# Tuning a minibinder against a helix-hairpin-helix protein

Target, a helix-hairpin-helix domain-containing protein from Chitinophagaceae: MPYVQIQHQQNNNFPTQNNYPEKTYDKLKYTPSVIDINSADTTAFIALPGIGSKLAQRITAFRDKLGGFYKIEQVAETFGLPDSTFQKIKPRLSVNSSAIKKYNINTATVDEMKTHPYIRYNIANAIIQYRNQHGNFSNVADVKKIMIIDETIFAKISPYLTTQ

Starting minibinder, 64 residues: MEEELTEKEVDEILDNKTIDEISEEELERLFEYGKDNPKDWAEFADTKEELIEAIKDFHEKFGQ

The site on the target mixed positive charges, including Lys54, Arg58, Lys65 and Arg120, with hydrophobic surface around Phe62, Phe79, Pro117 and Tyr118. The binder met it with its first helix, its third helix and the loop leading into the third.

All structures and binding outcomes here were computed, with no experiment behind them. Each round changed the best design so far, called the parent, and was judged against it.

## The third helix and its partners

Round 1 combined N16H and E53D. The binder's Asn16, in the first helix, had no lasting contact with the target, while Glu53, in the third, lay against the target's Phe79. This binder was predicted to bind about as strongly as the parent, which was kept. His16 made no steady contact either, and Asp53 still reached Phe79, suggesting that a shorter acid could serve there.

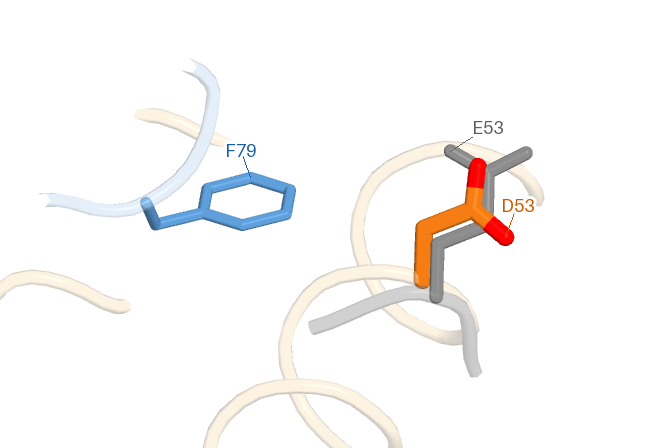
E53D beside the target's Phe79, with the old side chain in gray, the new one in orange and the target in blue. The close-ups each come from a single predicted structure, whose polar contacts are dashed; the text counts only contacts that most of the models share.

Round 2 paired K8V with A54G. Lys8, in the first helix, had no regular partner, and Ala54, in the third, rested on the target's Phe79. In predicted binding, the advantage went to the parent by a wide margin. The variant had no reliable docked position. Glycine removes the methyl group that met the ring, and both new residues favor helices less than the old ones, so either could have been responsible.

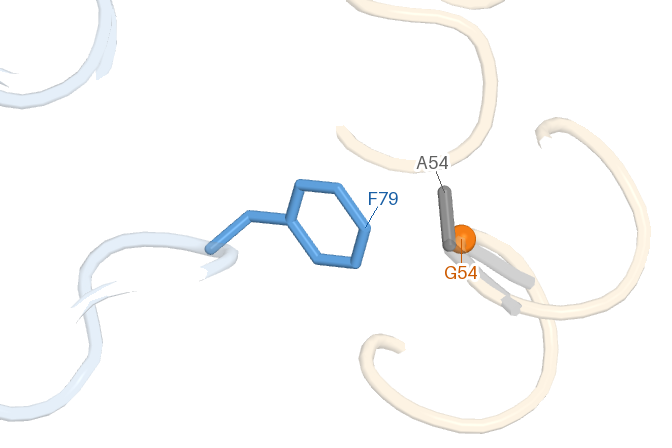
A54G and the target's Phe79.

Round 3 made D11E and E50R. The binder's Asp11 formed a salt bridge with the target's Lys114, while Glu50, in the third helix, paired with Lys54 and Arg58 and leaned on Phe79. With these changes, binding was likely to be far poorer, and no convincing complex emerged. A positive arginine facing lysine and arginine seemed the likelier cause, though this round could not separate the substitutions.

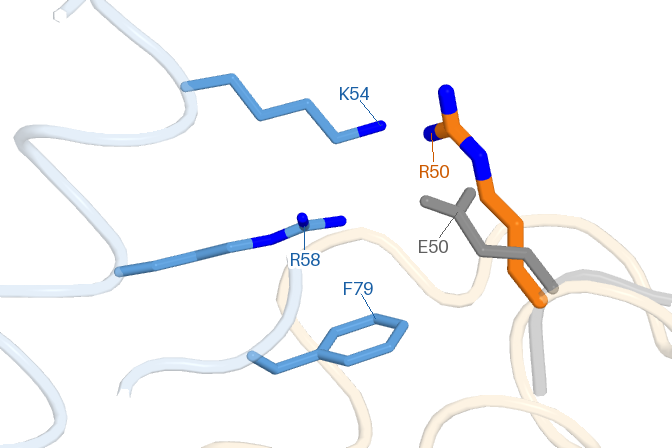
E50R with the target's Lys54, Arg58 and Phe79, the variant overlaid on the parent's pose.

Round 4 tried F62Y. The binder's Phe62, in the third helix, nestled against the target's own Phe62, along with Glu77, Pro117 and Tyr118. With tyrosine present, the binder's hold was expected to loosen, and its placement became uncertain. Tyrosine adds only a hydroxyl, but this largely nonpolar patch may have offered neither room nor a hydrogen-bond partner for it.

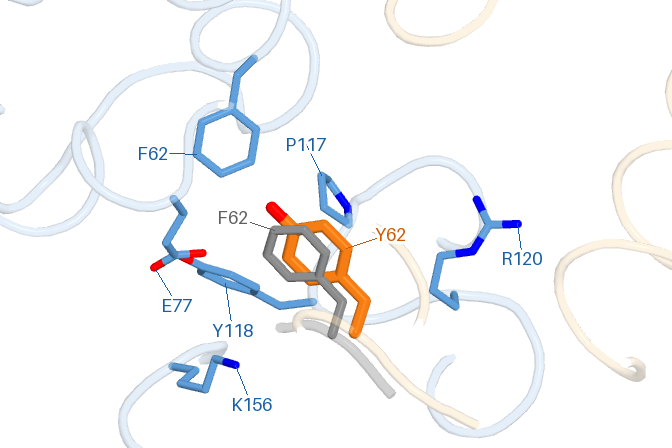
F62Y among the target's Phe62, Glu77, Pro117, Tyr118, Arg120 and Lys156.

Round 5 combined F58Y and F62S. The binder's Phe58 lay against the target's Arg120, one helical turn from the ring that filled the Pro117 and Tyr118 patch. When the pair was modeled, the complex was greatly destabilized, with no dependable pose. Serine would leave that patch mostly uncovered, a plausible cause, although the added hydroxyl at position 58 could also have mattered.

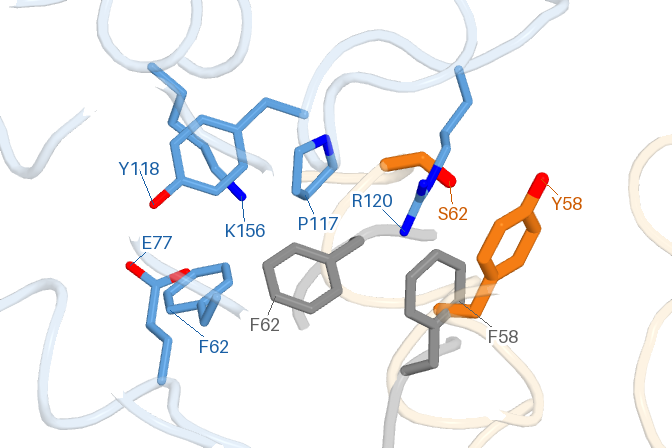
F62S and F58Y with the target's Phe62, Glu77, Pro117, Tyr118, Arg120 and Lys156.

## The loop and the first helix

Round 6 made F44W and D46Q in the binder's loop. Phe44 sat against the target's Gln57 and Arg58, with a backbone hydrogen bond to the latter, and Asp46 formed a salt bridge with Lys54. This binder was predicted to bind much more weakly than the parent, and it could not be placed with confidence. Tryptophan may have been too bulky, glutamine may have cost a useful charge, or both.

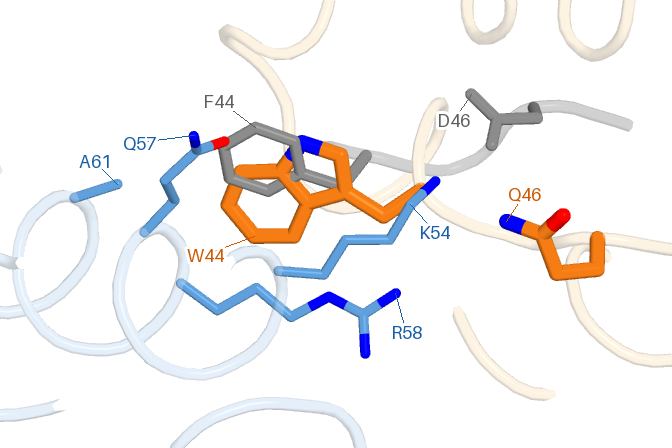
F44W and D46Q near the target's Lys54, Gln57, Arg58 and Ala61.

Round 7 paired E43L with F44Y. The binder's Glu43 touched the target's Ala61, next to Phe44 and its contacts with Gln57 and Arg58. Here the predicted advantage went to the variant, which became the parent.

Leu43 had no steady contact, while Tyr44 kept the old ring's interactions and also reached the target's Lys54. The whole pose shifted. The binder's Glu7 gained a salt bridge to Lys65, and its terminal Gln64 settled against Arg120 and hydrogen-bonded to the backbone of Ile119. The benefit may have come from this reseating, and neither substitution could be credited alone.

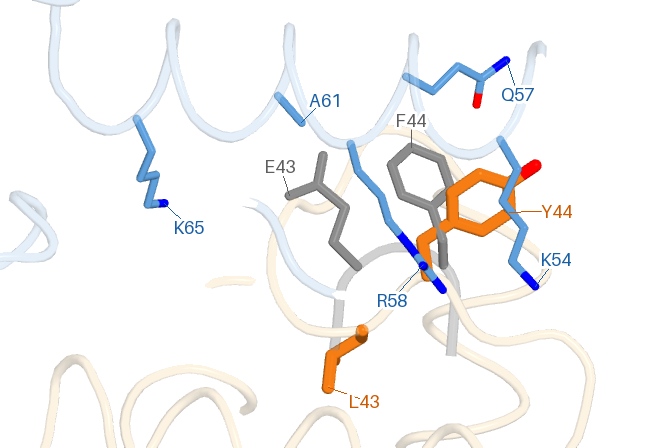
F44Y and E43L with the target's Lys54, Gln57, Arg58, Ala61 and Lys65.

Round 8 tested D11E by itself. In the shifted pose, the binder's Asp11 only grazed the target's Lys65. With glutamate there, binding was likely to be better, and the variant became the parent. Glu11 brushed Lys65, Lys114, Thr115 and Arg120, and the binder's Lys61 gained packing against Glu77. The longer side chain probably brought its charge nearer these mostly basic neighbors, though the contacts were light. This also pointed toward E50R as the trouble in round 3, albeit on a different parent.

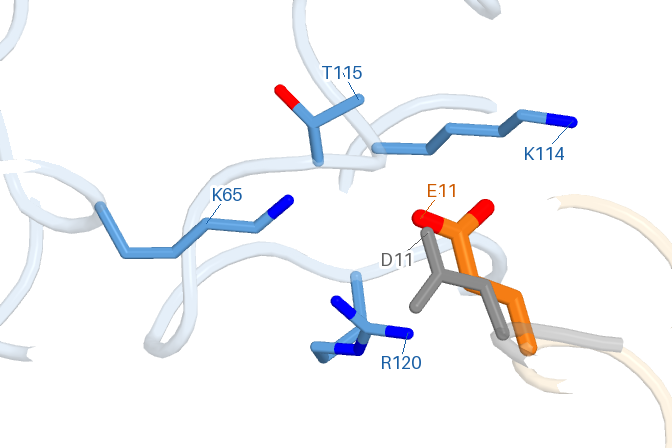
D11E with the target's Lys65, Lys114, Thr115 and Arg120.

Round 9 combined W41M and D46L in the loop. In this parent, Trp41 spread across the target's Ala61, Phe62, Lys65 and Pro117, and Asp46 still paired with Lys54. With both substitutions present, the modeled hold loosened sharply, leaving no trustworthy pose. A flexible methionine cannot easily replace a broad, flat indole, and leucine cannot form a salt bridge. Either loss might have been enough.

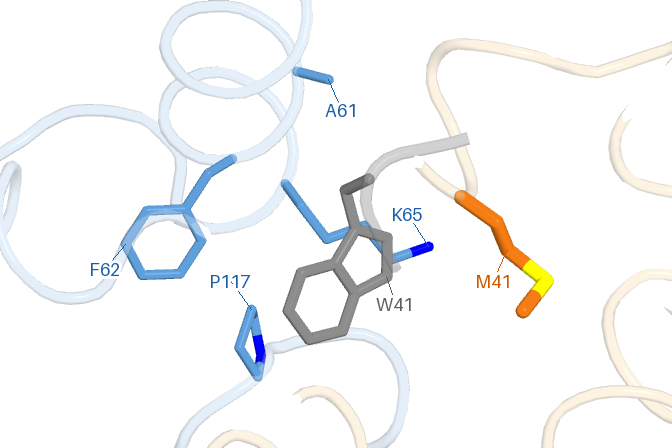
W41M with the target's Ala61, Phe62, Lys65 and Pro117, the variant superimposed on the parent's pose.

## Around the target's Phe79

Round 10 made E50Q, at the binder glutamate that bridged the target's Lys54 and Arg58 and rested on Phe79. When this was modeled, the complex was destabilized. Gln50 lost the salt bridges and only skimmed Phe79, while the binder's Tyr44 lost its contact with Gln57 and its backbone hydrogen bond to Arg58. Glutamine is nearly the same shape as glutamate, so the missing charge was the likely reason.

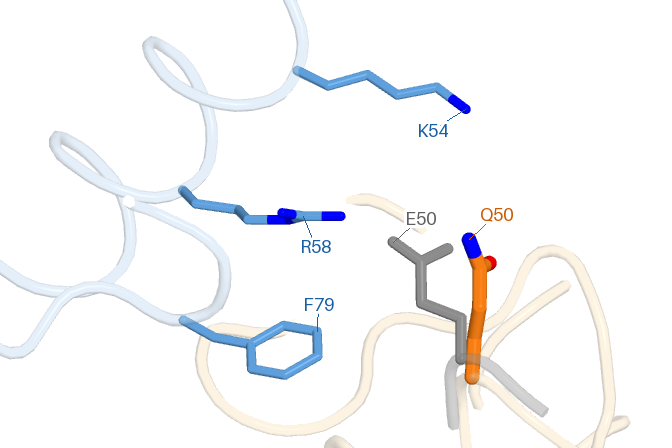
E50Q with the target's Lys54, Arg58 and Phe79.

Round 11 tried E53W, replacing another binder glutamate that lay against the target's Phe79. This binder was predicted to bind far more weakly than the parent, and no clear docking arrangement was found. An aromatic partner for Phe79 might look attractive, but aspartate had been tolerated here in round 1. The position may have needed a modest size, a negative charge or both.

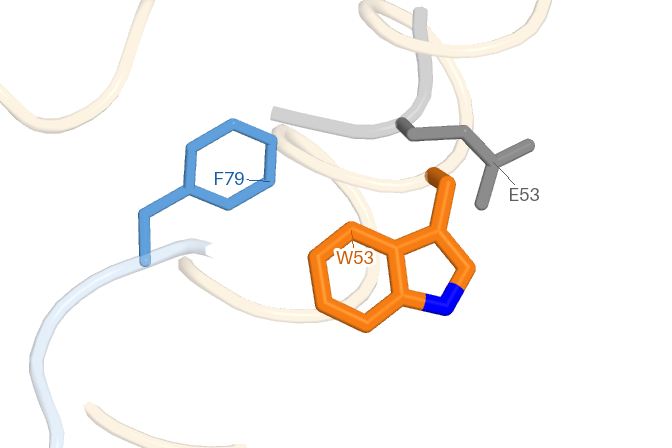
E53W beside the target's Phe79.

Round 12 made E50L, putting a hydrophobic side chain where the binder's glutamate met Lys54, Arg58 and Phe79 of the target. The predicted comparison heavily favored the parent. Leu50 still packed against Phe79, but the salt bridges were gone, as was the packing of the binder's Lys61 on Glu77. Contact with the ring apparently could not make up for the charge.

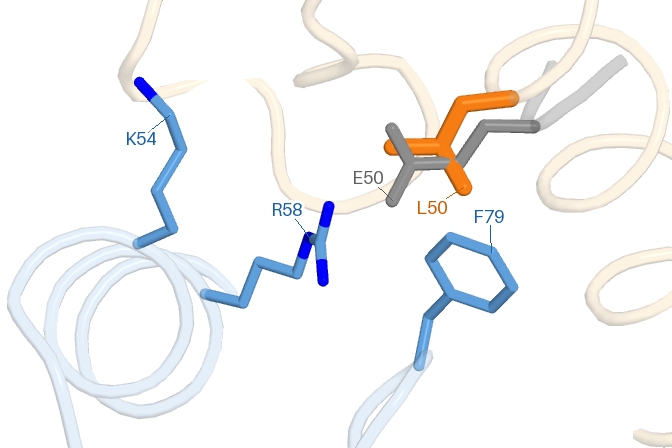
E50L with the target's Lys54, Arg58 and Phe79.

Round 13 tried E50S, a small polar replacement for the same link to the target's Lys54, Arg58 and Phe79. With serine, binding was likely to be much poorer, and the binder's position was left unresolved. Serine offers neither charge nor reach. Every replacement tried at position 50 had removed the negative charge, which was the simplest explanation for their shared direction.

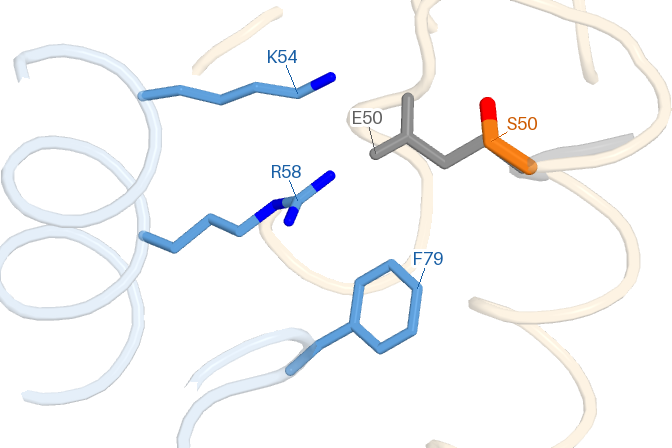
E50S with the target's Lys54, Arg58 and Phe79, the variant laid over the parent's pose.

## An outer loop and the far end of the third helix

Round 14 made I22L, in a binder loop where Ile22 had no steady contact with the target. With leucine present, the hold was expected to tighten, and this variant became the parent. Leu22 had no steady contact either, so the interface did not explain the gain. A subtle change in the binder's own packing was one possibility.

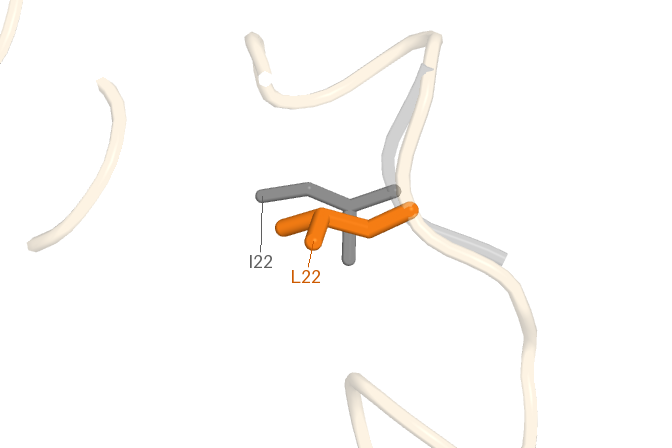
I22L, with no target residue close enough to be drawn.

Round 15 tried F58E, where the binder's ring lay against the target's Arg120. When it was modeled, the complex was strongly destabilized. Glu58 did form a salt bridge with Arg120, and the binder's Phe62 gained contact with Glu77, but Glu11 lost a salt bridge to Lys65. An aromatic face can pack well against arginine and may also have supported the binder's core. The new charge pair seemed a poor trade for that.

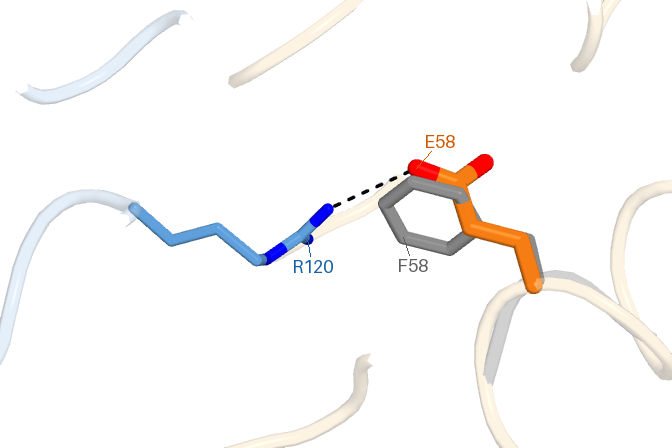
F58E and the target's Arg120.

Round 16 made D57E, lengthening a binder side chain that rested on the target's Phe79. This binder was predicted to bind more weakly than the parent. Glu57 kept that contact and added a hydrogen bond to the backbone of Gly80. However, Phe79 exchanged the binder's Glu50, Glu53 and Ala54 for Trp41, Ala42 and Phe58. The extra length seemed to have moved the ring out of a more favorable seat along the helix.

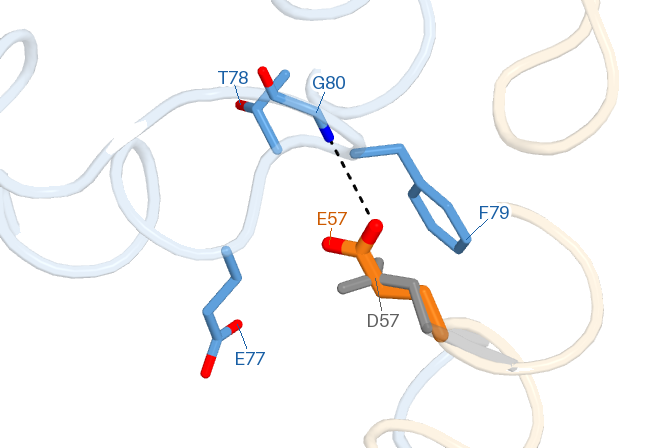
D57E with the target's Glu77, Thr78, Phe79 and Gly80.

Round 17 tried K61R. The binder's Lys61 lay along the target's Glu77 and hydrogen-bonded to its backbone. In predicted binding it was roughly a tie, and the parent stayed. Arg61 kept the packing without the hydrogen bond, while the binder's Pro38 picked up a contact with Gln57. Either long, positive side chain appeared acceptable here.

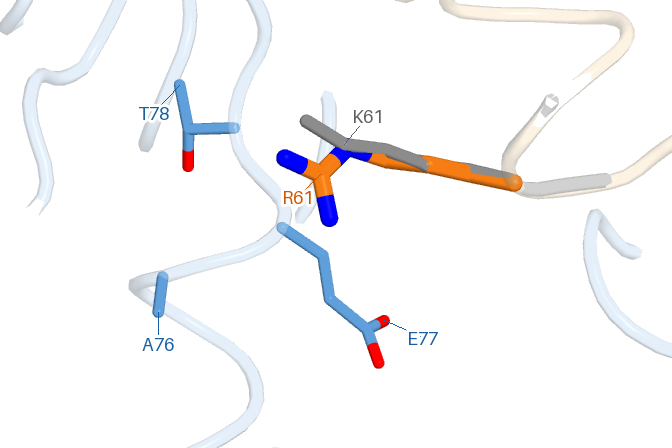
K61R with the target's Ala76, Glu77 and Thr78.

## The whole interface

The best design came from round 14 and carried D11E, I22L, E43L and F44Y. It was predicted to bind far better than the starting design, with a confidently modeled interface.

Final minibinder: MEEELTEKEVEEILDNKTIDELSEEELERLFEYGKDNPKDWALYADTKEELIEAIKDFHEKFGQ

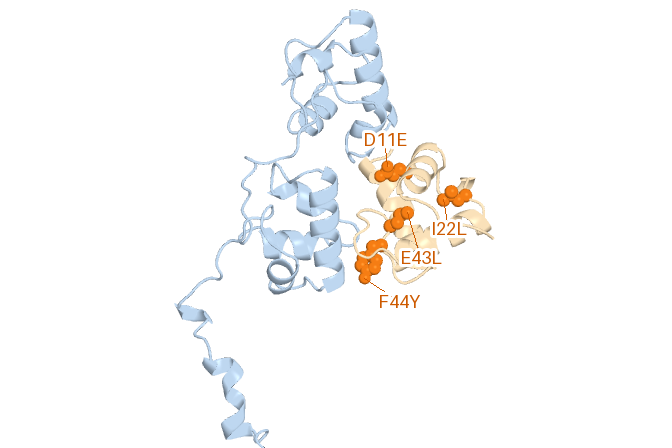
The final complex, with the target in pale blue, the binder in pale orange and the side chains that differ from the start as orange spheres.

The predictions favored acidic binder residues opposite the target's positive charges. Glu50, facing Lys54 and Arg58, had the clearest support. Asp46 also paired with Lys54, Glu7 and Glu11 with Lys65, and Asp15 with Arg120. Of these, only position 11 was tested alone, and it preferred glutamate to aspartate.

They also favored aromatic rings at the packing sites: the binder's Phe62 against the target's Phe62, Pro117 and Tyr118, and Phe58 against Arg120. Trp41 over Ala61, Phe62, Lys65 and Pro117, and Tyr44 beside Lys54 and Arg58, belonged to the favored arrangement too, though both positions were changed only in pairs. The target's Phe79 was best seated among Glu50, an acid at 53, Ala54 and the short Asp57. Lysine or arginine suited position 61 beside Glu77, Gln64 reached the target's Ile119, Arg120 and Asn122, and leucine was preferred at position 22, away from the interface.

The changes to avoid, on these predictions, were removing the charge at 50, placing tryptophan at 53, lengthening 57, trading the ring at 58 for an acid and adding a hydroxyl at 62. A new salt bridge or hydrogen bond was not enough when it came at the expense of existing packing.